The binder covered a patch of a Dysgonomonas protease where several short helices and the loops beside them came together. The surface mixed an aromatic ring, a proline-rich stretch and other nonpolar groups with scattered acidic and basic side chains. The binder was a helical miniprotein of 71 residues. All structures and outcomes described here were computed, and statements about binding express the quality of a modelled interface that no experiment has checked.

Target sequence: MGKKVAVIAFSPVNGMGLFQYLEAFFENQIQYKTFAIDSVKEIKTNSGISITLDDVIANLKGHESEYDALVFSCGDAMISFKDNADKPYYKDMFEVLKNFNDQGKLIAGHCAAAVIFEKAGITTGKKVAVHPYGKPAIQNGTATDDKFVVDHNLYTAQCEGSIWQLMPDLLAALK

Starting binder sequence: GPSNEEAERIIERLKDQIPPDSSAEEIYRIMKENLPPDTSTRAMILAFVTLFAPTFSDEVVEEVLELLRQN

Predicted complex (target, then binder):
């Protein structure tokens, strides 16, 4: 009866962010499937722990209709790529983000995620929470100083330590 | 981490001290010298990409990012 969430995770991923979402969804009986933004589903956390996600992002493409919401879980290295990165899974990431946004589906993220949302072109006319060092990158959206923001379909937290403040609104939207 | 006001001041200081012809090693050194010592690798990468990636070649950007990931 509840919503189904596509959780897309950068490789390597910040584990503190990822597991806050996953444990909250598990405890609230929200269905999810995890997709690595990589060519393989065996990835590492930034802290060096090996994890195996359910699938790779290439296999989310064409299946977006099966999901009601997307969560973007960031990692340290993801910020280094360009809009037209050489790797096909970065192109897949941007295409998936645009597809969810074009359908008006909930898109959540934290920290640097709003910078990626800006690069995907999905922030226009919307307020976001973002890590303070990412604020200068938000030009089409409106970067706030807030710990979390819900605006239109964007559910954003300033950092991993702020996800708990966003979580009640996120869970309410997904039940 | 720094308050929003402190982050803005740090950002402005970095902009003033990293000229557009800097080498990757110079960028890395200036960032390490001017960011608070407890700044995480993620925060340093975010600051760099946000402020300087548009200014520098892809090669310099990737070199800086490699240096930052190595601490």
């Amino acid at each position: 009866m509840g919503k189904k969430v596509a959780v897309i995770a950068f490789s390597p991923v910040n584990g503190m962010g990822l597991f806050q979402y996953l444990e909250a969804f598990f405890e609230n009986q929200i269905q999810y499937k995890t997709f690595a933004i990589d060519s393989v589903k065996e990835i590492k956390t930034n802290s060096g722990i090996s994890i195996t996600l359910d699938d790779v992002i290439a296999n989310l493409k064409g299946h977006e209709s099966e999901y009601d919401a997307l969560v973007f879980s960031c990692g340290d290295a993801m910020i280094s790529f360009k809009d037209n990165a050489d790797k096909p899974y970065y192109k897949d990431m941007f295409e998936v983000l645009k597809n969810f946004n074009d359908q008006g589906k909930l898109i959540a993220g934290h920290c640097a995620a709003a910078v990626i949302f800006e690069k995907a072109g999905i922030t226009t006319g919307k307020k976001v929470a973002v890590h303070p060092y990412g604020k200068p990158a938000i030009q089409n959206g409106t970067a706030t100083d807030d710990k979390f923001v819900v605006d239109h379909n964007l559910y954003t937290a300033q950092c991993e330590g702020s996800i708990w403040q966003l979580m009640p609104d996120l869970l309410a939207a997904l039940k | 981490g720094p308050s929003n006001e402190e982050a803005e001041r740090i950002i402005e200081r970095l902009k003033d001290q990293i000229p557009p012809d800097s080498s990757a090693e110079e960028i890395y050194r200036i960032m390490k010298e001017n960011l608070p010592p407890d700044t995480s690798t993620r925060a340093m990468i975010l600051a760099f990409v946000t402020l300087f990636a548009p200014t520098f070649s892809d090669e310099v950007v990737e070199e800086v990012l490699e240096l930052l990931r190595q601490n």

In the starting model, the binder's P2, A7, I11, L35, A43, L46 and A47 gathered around the target's Y133, and binder T50 hydrogen-bonded to that tyrosine's backbone. Binder R42 formed a salt bridge with target E160, as did binder D58 with target K82. Each design was made from the best one so far, called the reference, and compared with it. Swap positions always refer to the binder.

The first design swapped E to K at position 62, and predicted binding was much weaker. The glutamate, in helix 4, had made no lasting contact with the target, and with lysine the model could not place the binder reliably. The contacts did not explain so large a loss, and the starting design remained the reference.

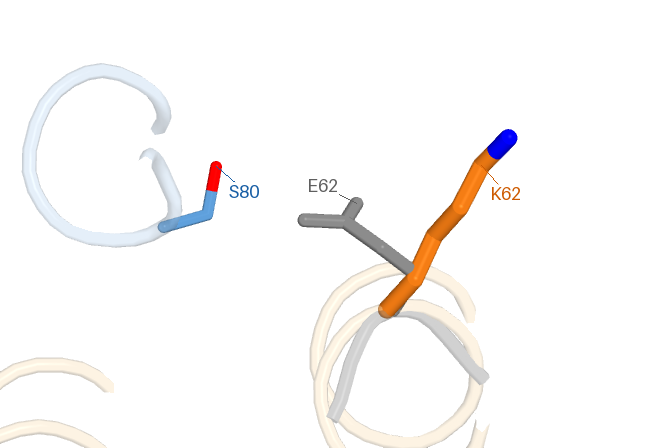
The swap of E to K at position 62, laid onto the reference pose near target S80, with the old side chain gray, the new one orange and target residues blue. Dashes in these pictures mark polar contacts in a single prediction; the discussion ignores those that don't recur across predictions.

Three swaps in helix 3 came together: R to H at position 42, I to D at position 45 and A to N at position 47. By the model, this design was far less likely to bind, and it was dropped. R42 had paired with the target's E160 and lain against its D76 and C111, while I45 had touched target D76 and A47 target Y133. No dependable pose emerged afterward. Losing a salt bridge, bringing one aspartate near another and putting a polar group by the ring were all plausible costs, but they could not be separated.

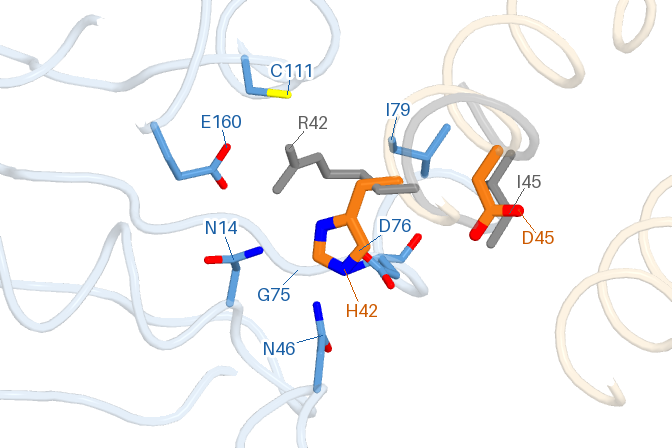
R to H at position 42 and I to D at position 45, laid onto the reference pose, with target residues including D76, I79, C111 and E160.

Swapping V to W at position 49 left predicted binding about the same. The valine, in helix 3, had only grazed the target's I79. Tryptophan reached target M78, V115 and K119 and hydrogen-bonded to the backbone of I79, yet the extra contact brought no clear benefit, and the swap was not kept.

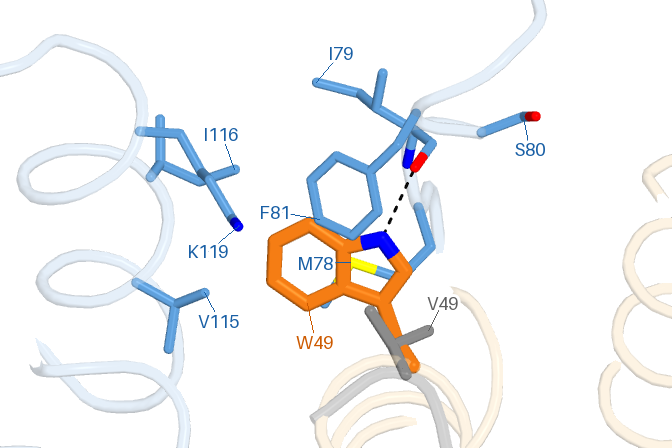
V to W at position 49, with target residues including M78, I79, V115 and K119.

With V to F at position 49, the design was about as likely to bind as the reference, by the model. The ring settled against the target's M78, S80 and F81. This site evidently had room for aromatic side chains without rewarding them, so valine stayed.

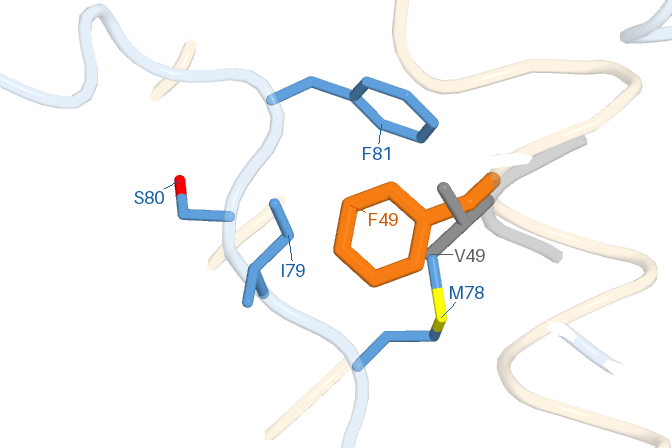
V to F at position 49, with target M78, I79, S80 and F81.

The swap of A to L at position 47 was predicted to strengthen binding. Both residues, in helix 3, rested on the target's Y133, but leucine offered more nonpolar surface and probably covered the ring more fully. The binder's I11 lost its own contact with that tyrosine, so the gain seemed to come from a better fit with an existing partner. This design became the reference.

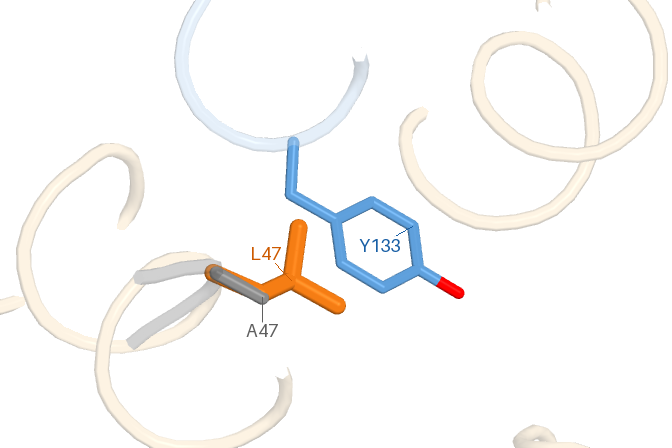
A to L at position 47, beside target Y133.

Swapping R to I at position 69 made no real difference to predicted binding. Neither residue held a consistent contact with the target from this spot near the end of helix 4. Binder V49 lost a contact with target M78 at no evident cost, and the reference was unchanged.

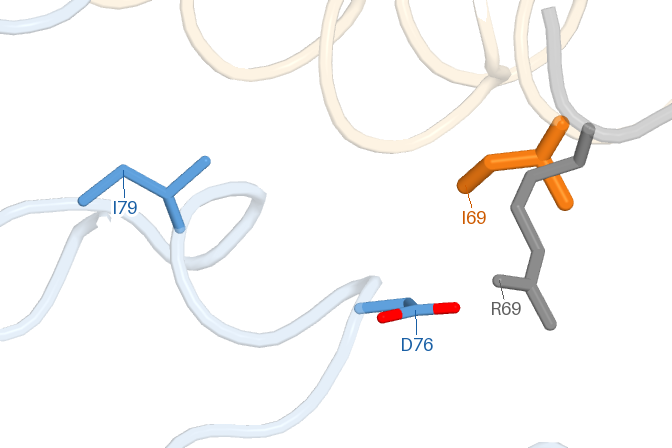
R to I at position 69, with target D76 and I79.

Predicted binding also held level after the swap of N to G at position 4. The asparagine, in helix 1, had lain against the target's D145 and hydrogen-bonded to its backbone and to target Q158. Glycine only brushed target P132, K135 and D145. Those hydrogen bonds therefore appeared dispensable, perhaps because water could satisfy the same groups. The swap was not carried forward.

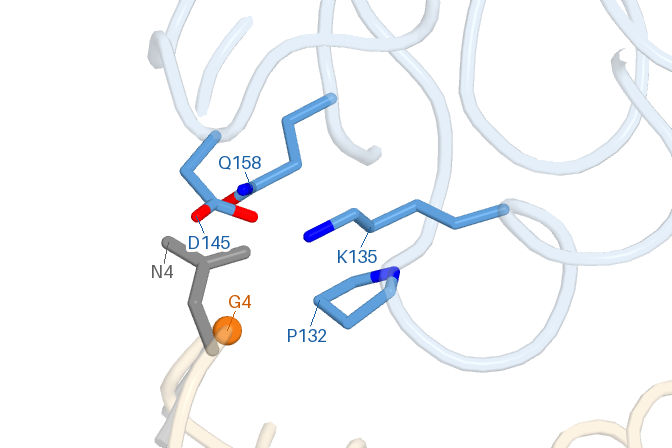
N to G at position 4, with target P132, K135, D145 and Q158.

Another design combined P to R at position 2, L to Y at position 46 and L to Q at position 65, and its predicted binding was much weaker. The proline, in the opening loop, had touched the target's H131 and Y133, whereas arginine found no regular partner. L46, in helix 3, had nestled among target M78, A112, H131, Y133 and G134. Tyrosine instead hydrogen-bonded to the backbone of target G75 and lay against C111, A112 and H131. Position 65, in helix 4, traded a glancing contact with target M78 for one with S80. Reduced coverage of the target's Y133 was a possible cause, though no single swap could be blamed, and all were discarded.

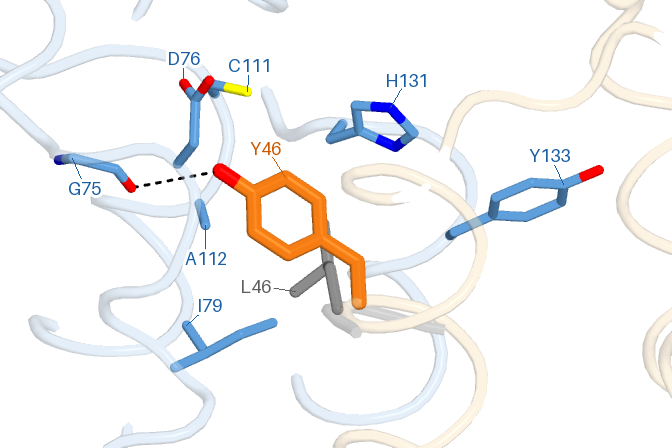
L to Y at position 46, with target residues including G75, C111, A112, H131 and Y133.

Swapping N to L at position 4 made the design far less likely to bind, by the model. Leucine pressed against the target's P132 and D145 without the asparagine's hydrogen bonds. Binder A7 also lost contact with target P132, and binder E8 lost its salt bridge to target K135. Since glycine had been tolerated, the missing hydrogen bonds were unlikely to be the whole cause. More probably, a bulky nonpolar group at this polar edge disturbed the seating of helix 1. Asparagine was retained.

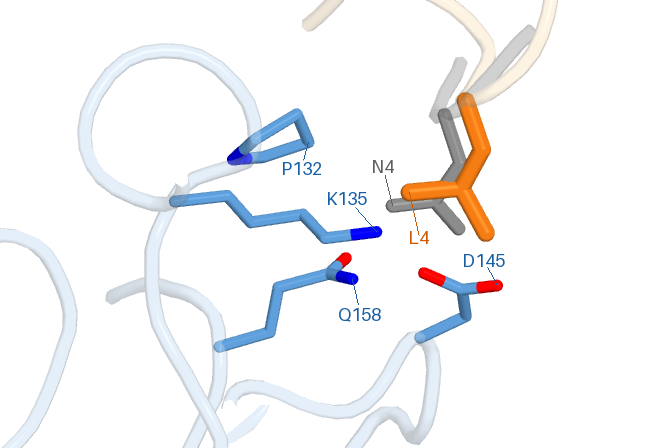
N to L at position 4, with target P132, K135, D145 and Q158.

On its own, L to Y at position 46 was predicted to weaken binding. Tyrosine touched the same target residues as leucine had, but the binder shifted. The salt bridges from binder E8 to target K135 and from binder R42 to target E160 disappeared, as did the contact of binder A43 with target Y133. The larger, rigid ring apparently fitted only by displacing the rest of the interface. Leucine stayed, and the result suggested that tyrosine had contributed to the earlier triple swap's loss.

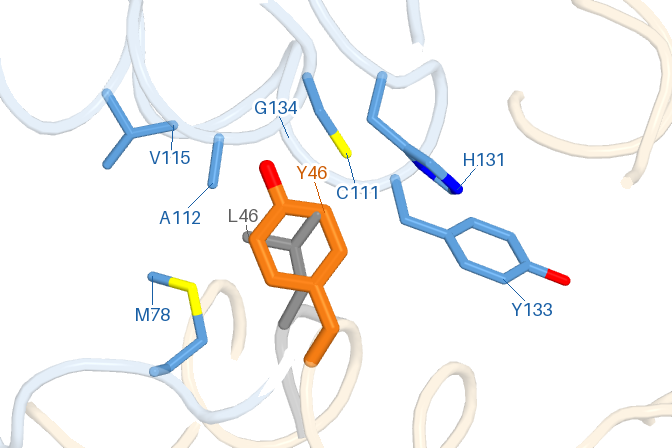
L to Y at position 46, with target residues including M78, A112, H131, Y133 and G134.

The design with R to V at position 69 matched the reference in predicted binding. Like arginine and isoleucine, valine had no persistent partner on the target, so this position seemed to matter little at this stage. The swap was not kept.

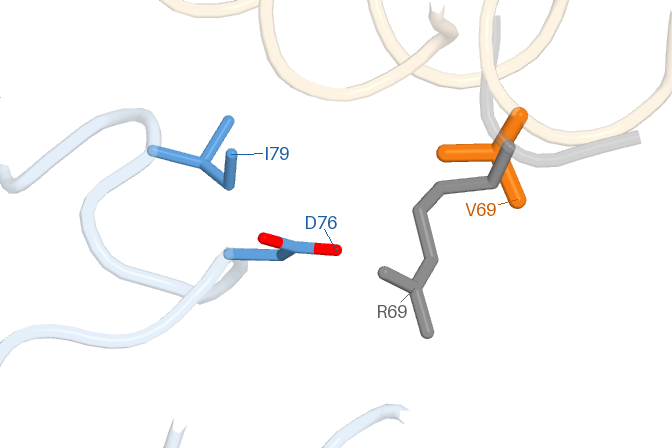
R to V at position 69, with target D76 and I79.

Predicted binding was stronger after the swap of A to D at position 43. The alanine, in helix 3, had simply touched the target's Y133. Aspartate kept that contact and added a hydrogen bond to target H131, whose ring can donate to a carboxylate. Nearby, binder I45 gained contact with target S80 and binder L46 with I79, while binder V49 moved from target M78 to I79. A short polar side chain meeting a suitable partner probably helped seat the helix, and this design became the reference.

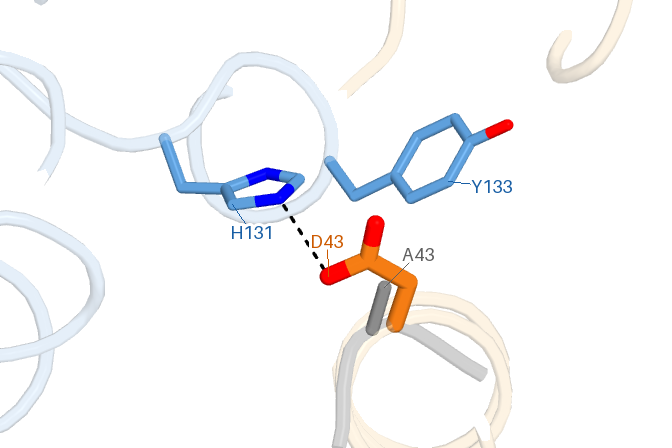
A to D at position 43, with target H131 and Y133.

Swapping L to R at position 46 was predicted to weaken binding greatly. Leucine had sat against the target's I79, H131, Y133 and G134, and with arginine the model found no trustworthy arrangement of the complex. A long, charged side chain was probably hard to bury there. Together with the tyrosine result, this pointed to a site suited to a medium-sized nonpolar residue, and leucine remained.

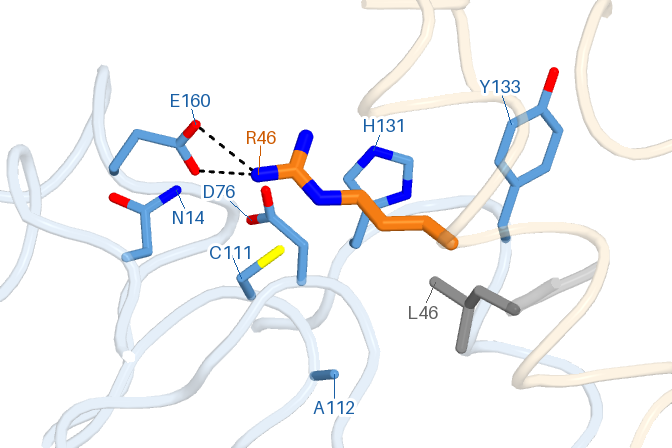
L to R at position 46, with target residues including D76, A112, H131, Y133 and E160.

The swap of F to V at position 48 had no appreciable effect on predicted binding. Although in helix 3, neither residue engaged the target. Contacts elsewhere were reshuffled: binder I11 regained target Y133, for example, while binder T50 lost target P136 and binder R42 lost a salt bridge to target D76. The gains and losses seemed to cancel, and the reference stood.

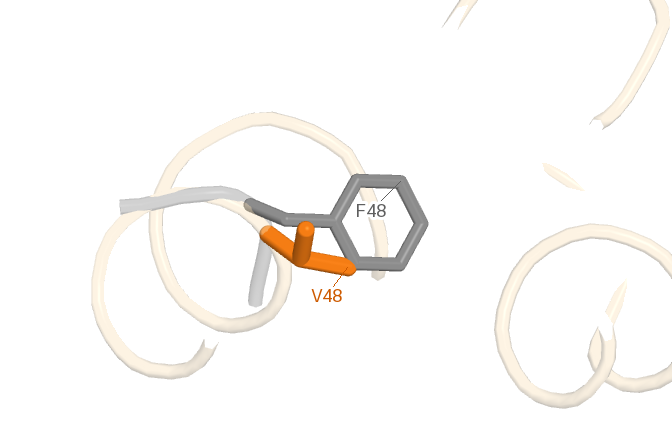
F to V at position 48, with no target residue close enough to be drawn.

With P to I at position 2, the design was neither more nor less likely to bind, by the model. Proline had touched the target's H131 and Y133, and isoleucine touched its P132 and Y133. Either nonpolar residue apparently served to flank the tyrosine, and proline was kept.

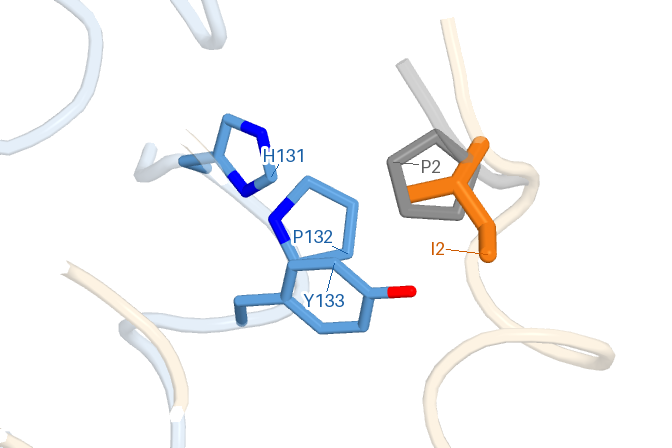
P to I at position 2, with target H131, P132 and Y133.

Together, E to D at position 8, T to S at position 50 and E to R at position 62 gave stronger predicted binding. In helix 1, E8 had no stable contact in this reference, whereas aspartate formed a salt bridge with the target's K135, despite lying near the like charge of target D145. Serine preserved the threonine's hydrogen bond to the backbone of target Y133 and its contacts with G134, P136 and A137. In helix 4, E62 had sat close to the target's acidic D83, and arginine turned that repulsion into a salt bridge.

Better charge pairing was a reasonable explanation, but no swap was tested alone. Lysine at position 62 had also fared very badly in the starting design, so positive charge there was not sufficient by itself. All three swaps passed into the new reference.

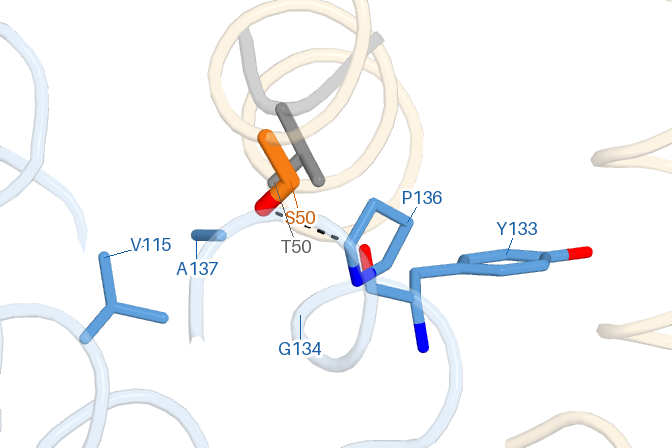
T to S at position 50, with target V115, Y133, G134, P136 and A137.

A design with K to R at position 15, L to T at position 35 and I to A at position 45 showed essentially unchanged predicted binding. In helix 1, arginine just reached the target's P136, where lysine had had no partner. Threonine gave up the loop leucine's contact with target Y133, while alanine kept the isoleucine's contact with target I79 and added M78. These small changes may have offset one another, and none was adopted.

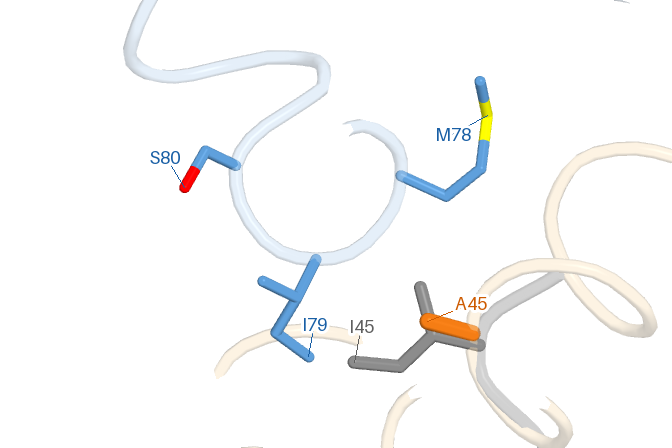
I to A at position 45, with target M78, I79 and S80.

The best design overall thus carried E to D at position 8, A to D at position 43, A to L at position 47, T to S at position 50 and E to R at position 62. Its predicted binding was much stronger than that of the start, and its interface was modelled with confidence. Binder R69, earlier without a partner, now hydrogen-bonded to target S80 and paired with target D83.

Final binder sequence: GPSNEEADRIIERLKDQIPPDSSAEEIYRIMKENLPPDTSTRDMILLFVSLFAPTFSDEVVREVLELLRQN

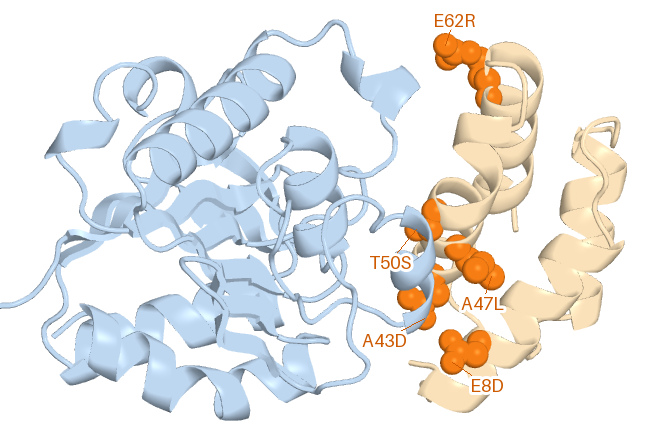
The whole final complex, with the target pale blue, the binder pale orange and the side chains that differ from the start shown as orange spheres.

The predictions favored a binder whose helix 3 fitted closely around the target's H131 to A137 stretch, above all Y133. That meant leucine at binder position 47 against the ring, leucine at 46 beside it, aspartate at 43 to hydrogen-bond with target H131, and a small hydroxyl-bearing residue at 50 to meet the tyrosine's backbone. Around this core, the best model paired binder D8 with target K135, R42 with E160, D58 with K82, and R62 and R69 with D83, though the value of each pair was not established. Binder positions 2, 48, 49 and 69 tolerated the single swaps tried without gaining from them. The predictions argued against tyrosine or arginine at 46, leucine at 4, lysine at 62 in the starting background, and the joint introduction of polar or acidic replacements at 42, 45 and 47.